# Replacing residues in a nanobody against a GNAT family acetyltransferase

The target is a GNAT family acetyltransferase from Bacteroidales: MYPIKLQKTGMLTIQKVTVADCELINKMAGEVFPATYKEILSPEQLDYMMDWMYAPENIRKQMEEEGHVYFIAYKEGKPCGYVSVQQQEKDIFHLQKIYVLPHFQGSHCGSFLFKEAIKYIKEIHPEPCLMELNVNRNNKALQFYQHMGMRKLREGDFPIGNGYYMNDYIMGLDI

The starting nanobody, numbered sequentially along its chain: QVQLQESGGGLVQPGGSLRLSCAASGTRLYRNAFGWYRQAPGKERELVASIYYGGGTNYAESVEGRFTISRDNVKNTLYLQMNSLKPEDTAMYYCRDEQGDSWGQGTQVTVSS

Backbone model:
Amino acid sequence: MYPIKLQKTGMLTIQKVTVADCELINKMAGEVFPATYKEILSPEQLDYMMDWMYAPENIRKQMEEEGHVYFIAYKEGKPCGYVSVQQQEKDIFHLQKIYVLPHFQGSHCGSFLFKEAIKYIKEIHPEPCLMELNVNRNNKALQFYQHMGMRKLREGDFPIGNGYYMNDYIMGLDI
Amino acid sequence: QVQLQESGGGLVQPGGSLRLSCAASGTRLYRNAFGWYRQAPGKERELVASIYYGGGTNYAESVEGRFTISRDNVKNTLYLQMNSLKPEDTAMYYCRDEQGDSWGQGTQVTVSS
Repeated sequence: MYPIKLQKTGMLTIQKVTVADCELINKMAGEVFPATYKEILSPEQLDYMMDWMYAPENIRKQMEEEGHVYFIAYKEGKPCGYVSVQQQEKDIFHLQKIYVLPHFQGSHCGSFLFKEAIKYIKEIHPEPCLMELNVNRNNKALQFYQHMGMRKLREGDFPIGNGYYMNDYIMGLDI
Repeated sequence: QVQLQESGGGLVQPGGSLRLSCAASGTRLYRNAFGWYRQAPGKERELVASIYYGGGTNYAESVEGRFTISRDNVKNTLYLQMNSLKPEDTAMYYCRDEQGDSWGQGTQVTVSS
């Protein structure tokens, strides 16, 4: 269990999420997810994905039924971003979500979330493993993942229901 | 080569429950979309439930609220939890890899008093 202590101004902290936090994640996602993809995806697909990925009941199902583990980062006591991970094979973990709220972009929160995800994976799986993630081929974040040491493993068009697809690279990092 | 093998079917009384399993090889559940279908005697095969890339689900109206599709990605096994079973749920149930168009051999579910 992570201690919850927000004593120092300017420090980044992280907290493991429970189902009680699903509304907070939904609120944060509403600020960041449409803005991230508005030039890549249609408004109709964005609305579908916001409900599918971030409706509070669907976040709960991800955590309780699909093995997703979420964390929220705080800066100076304010939520600034979130990350989620999921084990997909014995030695493969997937960084399912990593987002920094617009006001906090450029504040090292992204690299903090990335490193905390790796730390969590290593705590629960000390053996060598692969951390993967999806990034839309047109998402500016691709360069960030490459700077963090990730390499492109493959690409594809992934069906997400309702006739929509995600057109992604799959990036990997040996940890 | 994709292989899908269903199990868990059987005879059950109305109102009962069954859990179907589909063991997959030659494909990974988390990388593709998968579904459960059923075919009653004399009828066309119909979609019951889907699970998509990323874990989103969809259900036929006739089973929504009663059936739950799920998966264990590490064990590479797809599930269908069937609750509050009705005689009209009697059918051969199949799992399917939606992208590769591969089918299992089916498992019989019979709901009868």

Every structure and every verdict on binding here comes from prediction, not measurement.

## Tyrosine 52 to lysine, glycine 55 to aspartate

With these CDR2 replacements, the mutant is predicted to bind far worse than the starting nanobody, which remains the template. Tyr52 rests against the target's Ile160 and Gly161, while Gly55 grazes target Trp52 and Glu66. Trading a ring for a charge may spoil nonpolar packing, but the mutant cannot be placed reliably.

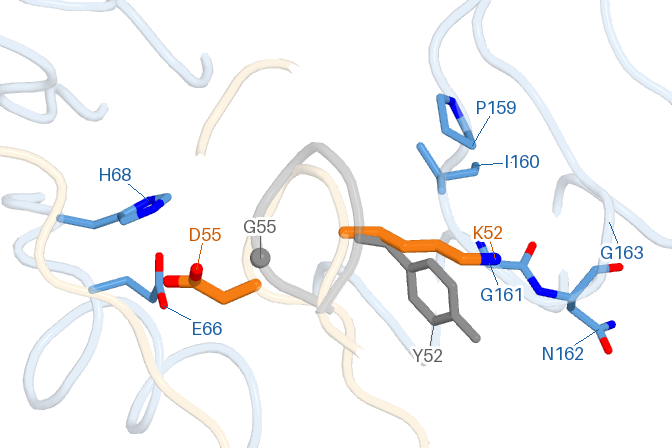
Lys52 and Asp55 overlaid on the template's pose near target Glu66, Ile160 and Gly161, with old side chains gray, new ones orange and target residues blue. Throughout, dashed lines are the polar contacts of just the one model drawn; the text follows the consensus of the predictions, so the two can differ.

## Tyrosine 52 to phenylalanine, tyrosine 53 to arginine

This CDR2 pair also scores far below the template. Tyr53 lies against target Asn134 and Phe158, hydrogen-bonds to the former and forms a backbone hydrogen bond with target Pro159. Arginine may fit that partly aromatic site poorly, though its position is uncertain.

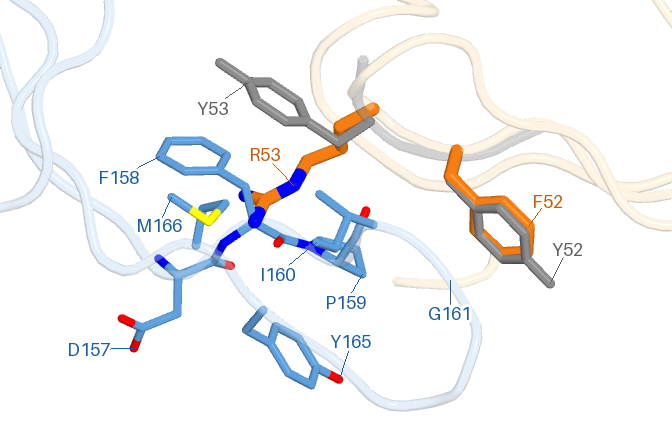
Phe52 and Arg53 overlaid on the template's pose near target Phe158, Pro159 and Ile160.

## Tyrosine 52 to phenylalanine, glycine 56 to leucine

Pairing Phe52 with Leu56 in CDR2 is predicted to impair binding. Gly56 only brushes the target's Trp52. Leucine could in principle cover that ring, but no dependable binding arrangement emerges.

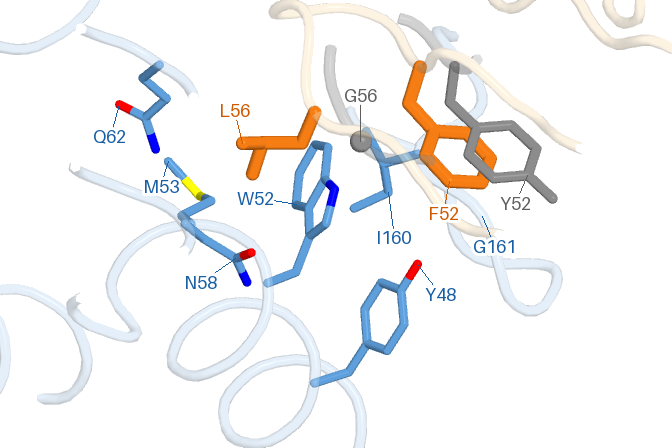
Phe52 and Leu56 with target Tyr48, Trp52 and Ile160.

## Tyrosine 52 to threonine, tyrosine 53 to valine

The mutant comes out far behind in the prediction. It loses the CDR2 rings that cover the target's stretch from Phe158 to Gly161. Short, branched side chains probably cover less of it, although their contacts cannot be assigned.

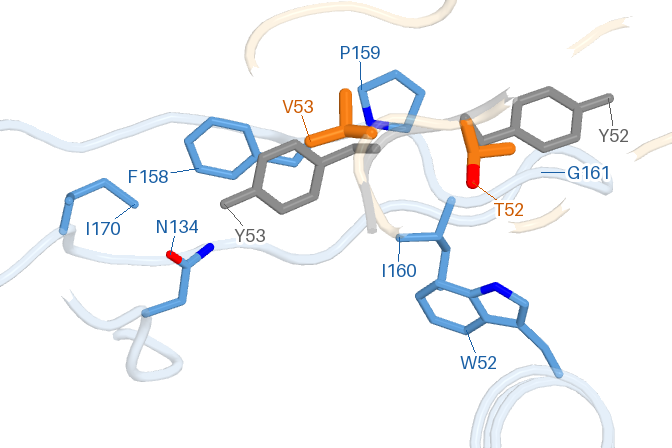
Thr52 and Val53 overlaid on the template's pose near target Asn134, Phe158 and Ile160.

## Tyrosine 52 to phenylalanine, glycine 56 to asparagine

This mutant is predicted to bind better and becomes the template. Phe52 keeps the packing against target Ile160 and Gly161 without a hydroxyl. Asn56 settles against target Trp52 and hydrogen-bonds to target Tyr48, while the nanobody's Tyr53 gains contact with Ile160.

Only position 56 distinguishes this mutant from the one with Leu56, so the prediction prefers asparagine there. A likely reason is that its small amide can both lie against a ring and form a hydrogen bond.

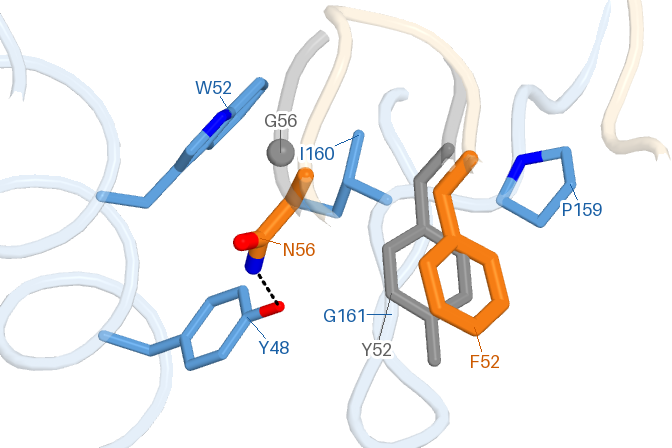
Phe52 and Asn56 with target Tyr48, Trp52, Ile160 and Gly161.

## Alanine 33 to leucine, glutamine 99 to aspartate

Together these replacements score far below the new template. Ala33 in CDR1 skims the target's Pro159, and Gln99 in CDR3 leans on it. A shorter, charged aspartate may suit proline's nonpolar ring poorly, but the mutant's placement is unreliable and neither replacement is tested alone.

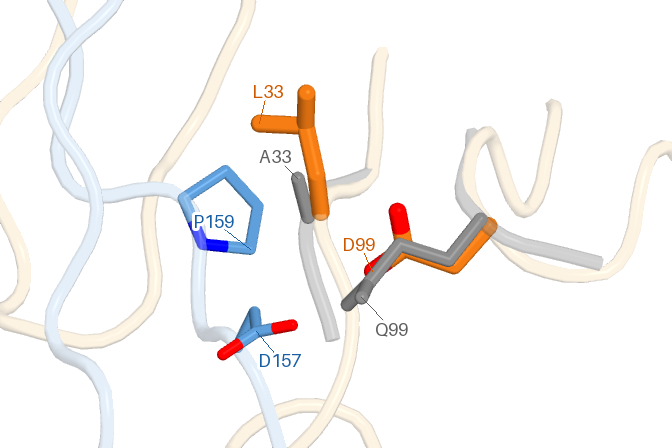
Leu33 and Asp99 overlaid on the template's pose near target Asp157 and Pro159.

## Arginine 31 to valine, phenylalanine 52 to isoleucine, tyrosine 53 to histidine

The triple mutant is predicted to bind much more weakly. Arg31 in CDR1 sits near the target's Arg154, so valine should remove a repulsion. Any relief may be outweighed by poorer CDR2 packing around target Phe158 and Ile160, though the new contacts remain unresolved.

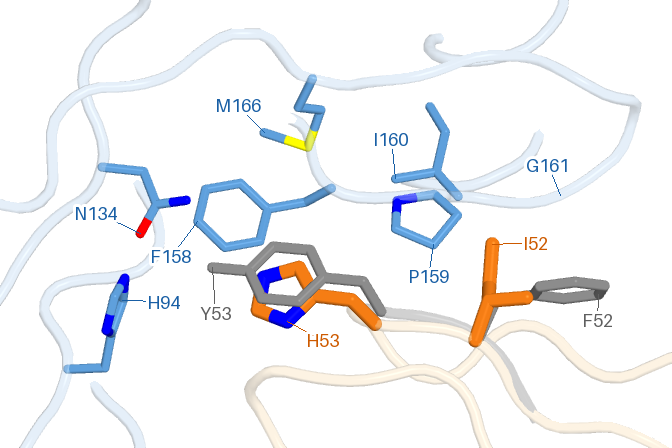
Ile52 and His53 overlaid on the template's pose near target Asn134, Phe158 and Ile160.

## Arginine 28 to serine, arginine 31 to glutamate, glycine 54 to isoleucine

These replacements are predicted to impair binding severely, and they yield no trustworthy complex. Glu31 could attract target Arg154, but Ser28 in CDR1 cannot keep arginine's salt bridge to target Glu89. Ile54 adds branched bulk where CDR2 just reaches target Trp52. The individual effects cannot be separated.

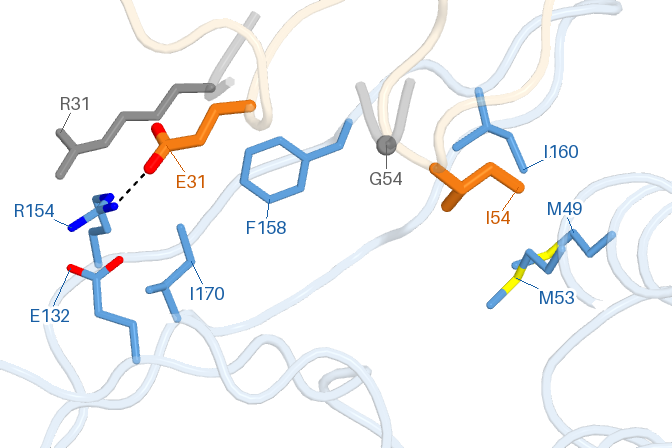
Glu31 and Ile54 with target Glu132, Arg154, Phe158 and Ile160.

## Tyrosine 30 to leucine, glycine 54 to arginine, glutamine 99 to leucine

Changing all three loops leaves this mutant far behind in the prediction. Tyr30 in CDR1 nestles against target Gln88 and Glu89 and hydrogen-bonds to the latter, which a leucine side chain cannot do. Arg54 adds charge near target Trp52, and Leu99 alters a partner of target Pro159. With the binding geometry unclear, any of these could contribute.

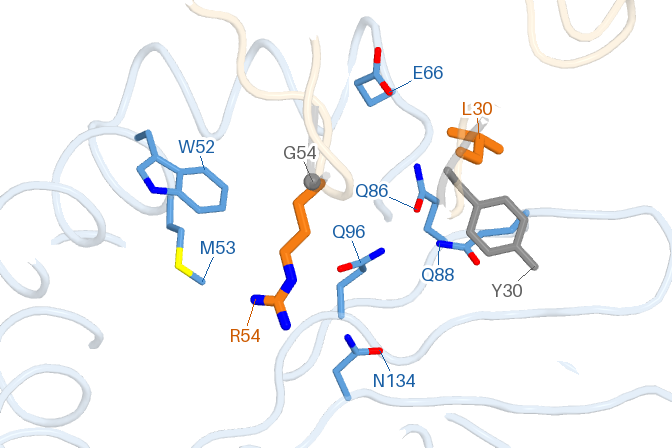
Leu30 and Arg54 with target Trp52, Gln88 and Asn134.

## Tyrosine 30 to tryptophan, asparagine 56 to glutamine

This mutant scores far below the template and has no well-defined placement. Both replacements keep the general chemistry but enlarge the side chain. The hydrogen bonds from Tyr30 to target Glu89 and from Asn56 to target Tyr48 may depend on the original size and reach.

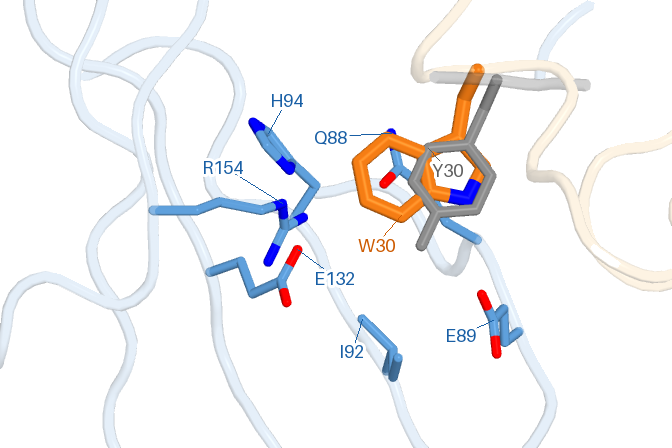
Trp30 with target Gln88, Glu89 and Ile92.

## Tyrosine 53 to glutamine, glycine 54 to tyrosine

Shifting the tyrosine one place along CDR2 is predicted to improve binding, and both replacements join Phe52 and Asn56 in the template. Gln53 keeps contact with target Phe158 but gives up Tyr53's hydrogen bonds. Where glycine made only glancing contact, Tyr54 fits against the target's Trp52, Ile160 and Met166 and hydrogen-bonds to its Asn134 and Asp168.

Tyrosine seems to suit this site by offering a ring to the nonpolar residues and a hydroxyl to the polar ones, although Gln53 may share the credit. Elsewhere, Asn56 gains a hydrogen bond to the backbone of target Ile160, and the nanobody's framework Asn73 now touches and hydrogen-bonds to target Gln88.

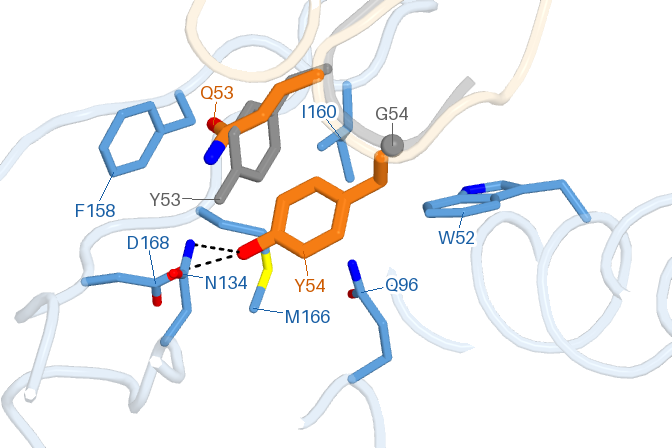
Gln53 and Tyr54 with target Trp52, Asn134, Phe158, Met166 and Asp168.

## Phenylalanine 52 to leucine, tyrosine 54 to isoleucine

With both rings made aliphatic, the mutant is predicted to bind far worse than the updated template. Phe52 spans target Pro159 to Gly161, and Tyr54 supplies hydrogen bonds that an isoleucine side chain cannot. The new contacts are uncertain, but hydrophobicity alone appears insufficient for this pair.

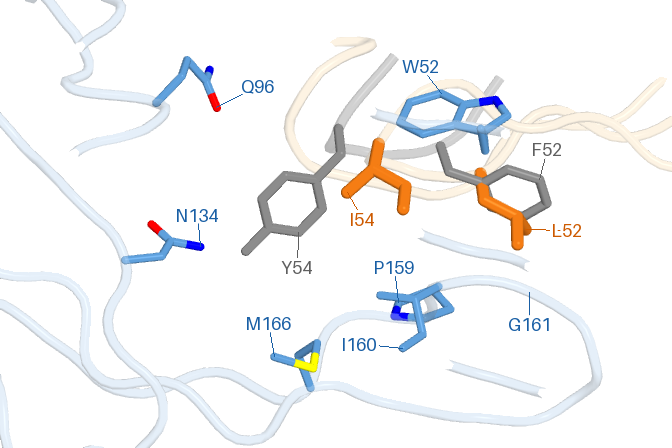
Leu52 and Ile54 with target Trp52, Asn134, Ile160 and Met166.

## Glutamine 53 to tyrosine, asparagine 56 to methionine

The prediction puts this mutant far behind the template. Tyr53 recovers its contacts with target Asn134, Phe158 and Pro159. Met56 lies against target Trp52, Met53 and Ile160 but lacks asparagine's hydrogen bonds, and the nanobody's Asn73 loses its bond to target Gln88. These polar losses may outweigh the added packing, or the adjacent tyrosines may fit poorly together.

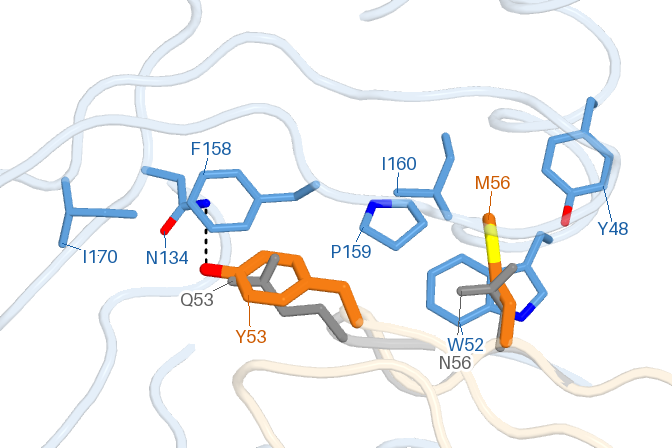
Tyr53 and Met56 with target Tyr48, Trp52, Asn134 and Phe158.

## Arginine 31 to glutamine, tyrosine 54 to tryptophan

This pair is predicted to bind more weakly. Gln31 escapes the like charge of target Arg154 but finds no lasting partner. Trp54 meets target Trp52, Phe158 and Ile160, yet loses tyrosine's hydrogen bonds, which plausibly contributes to the decline. The nanobody's Arg28 also stops packing against target Glu89, and its Asn73 lets go of target Gln88.

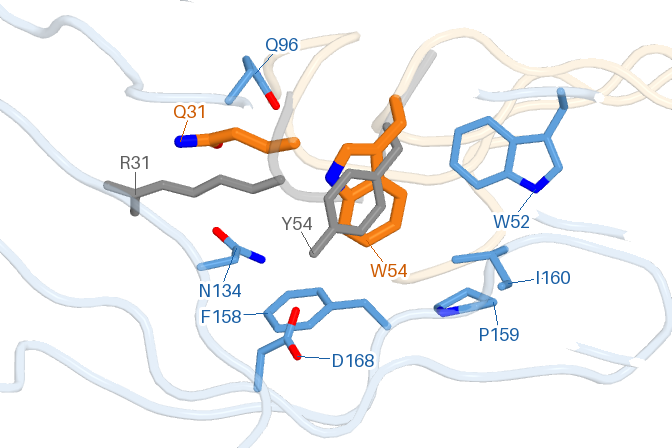
Gln31 and Trp54 with target Trp52, Asn134, Phe158 and Asp168.

## Alanine 33 to leucine, phenylalanine 34 to methionine, asparagine 58 to lysine

The mutant comes out ahead in the prediction, and all three replacements are kept. In CDR2, Asn58 only skirts target Tyr48, Gly161 and Asn162, whereas the longer Lys58 hydrogen-bonds to Asn162. The nanobody's Tyr54 gains packing against target Phe158, while its framework Arg71 loses a salt bridge to target Glu66.

Lys58 offers the most direct explanation, but Leu33 and Met34, which make no persistent target contact, could help by reshaping CDR1. That Leu33 is tolerated here also points toward Asp99 as the trouble in their earlier pairing.

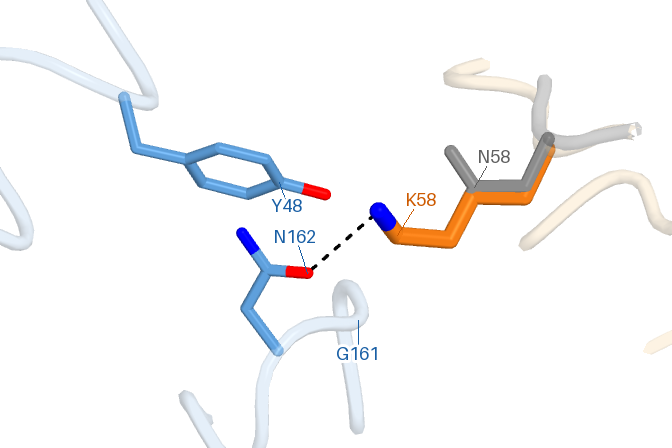
Lys58 with target Tyr48, Gly161 and Asn162.

## The resulting nanobody

The best design carries Leu33, Met34, Phe52, Gln53, Tyr54, Asn56 and Lys58. It is predicted to bind far better than the starting nanobody, with a confidently modelled interface.

Its sequence is: QVQLQESGGGLVQPGGSLRLSCAASGTRLYRNLMGWYRQAPGKERELVASIFQYGNTKYAESVEGRFTISRDNVKNTLYLQMNSLKPEDTAMYYCRDEQGDSWGQGTQVTVSS

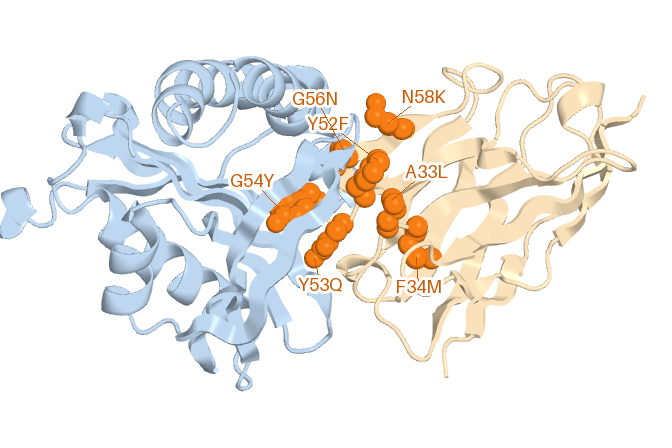
The whole final complex, with the target pale blue, the nanobody pale orange and the replaced side chains as orange spheres.

## What this target wants from a binder

The predictions favor a CDR2 that combines packing with hydrogen bonds. Position 52 suits an aromatic ring over target Ile160 and Gly161. Position 54, alongside Gln53, suits a tyrosine that lies among the target's Trp52, Phe158, Ile160 and Met166 and bonds to its Asn134 and Asp168. A short amide at 56 reaches target Tyr48 and the Ile160 backbone, and lysine at 58 reaches target Asn162.

The favored designs also keep Arg28 and Tyr30 against target Glu89, supported by the nanobody's framework Asn73 and Val74 along target Gln87 to Glu89.

The predictions disfavor mutants with a nonaromatic residue at 52, isoleucine, arginine or tryptophan at 54, or leucine, glutamine or methionine at 56, although these all come with other replacements. Removing the like charge at Arg31 never makes up for the accompanying changes, so the predictions argue against giving up ring packing or hydrogen bonds along with it.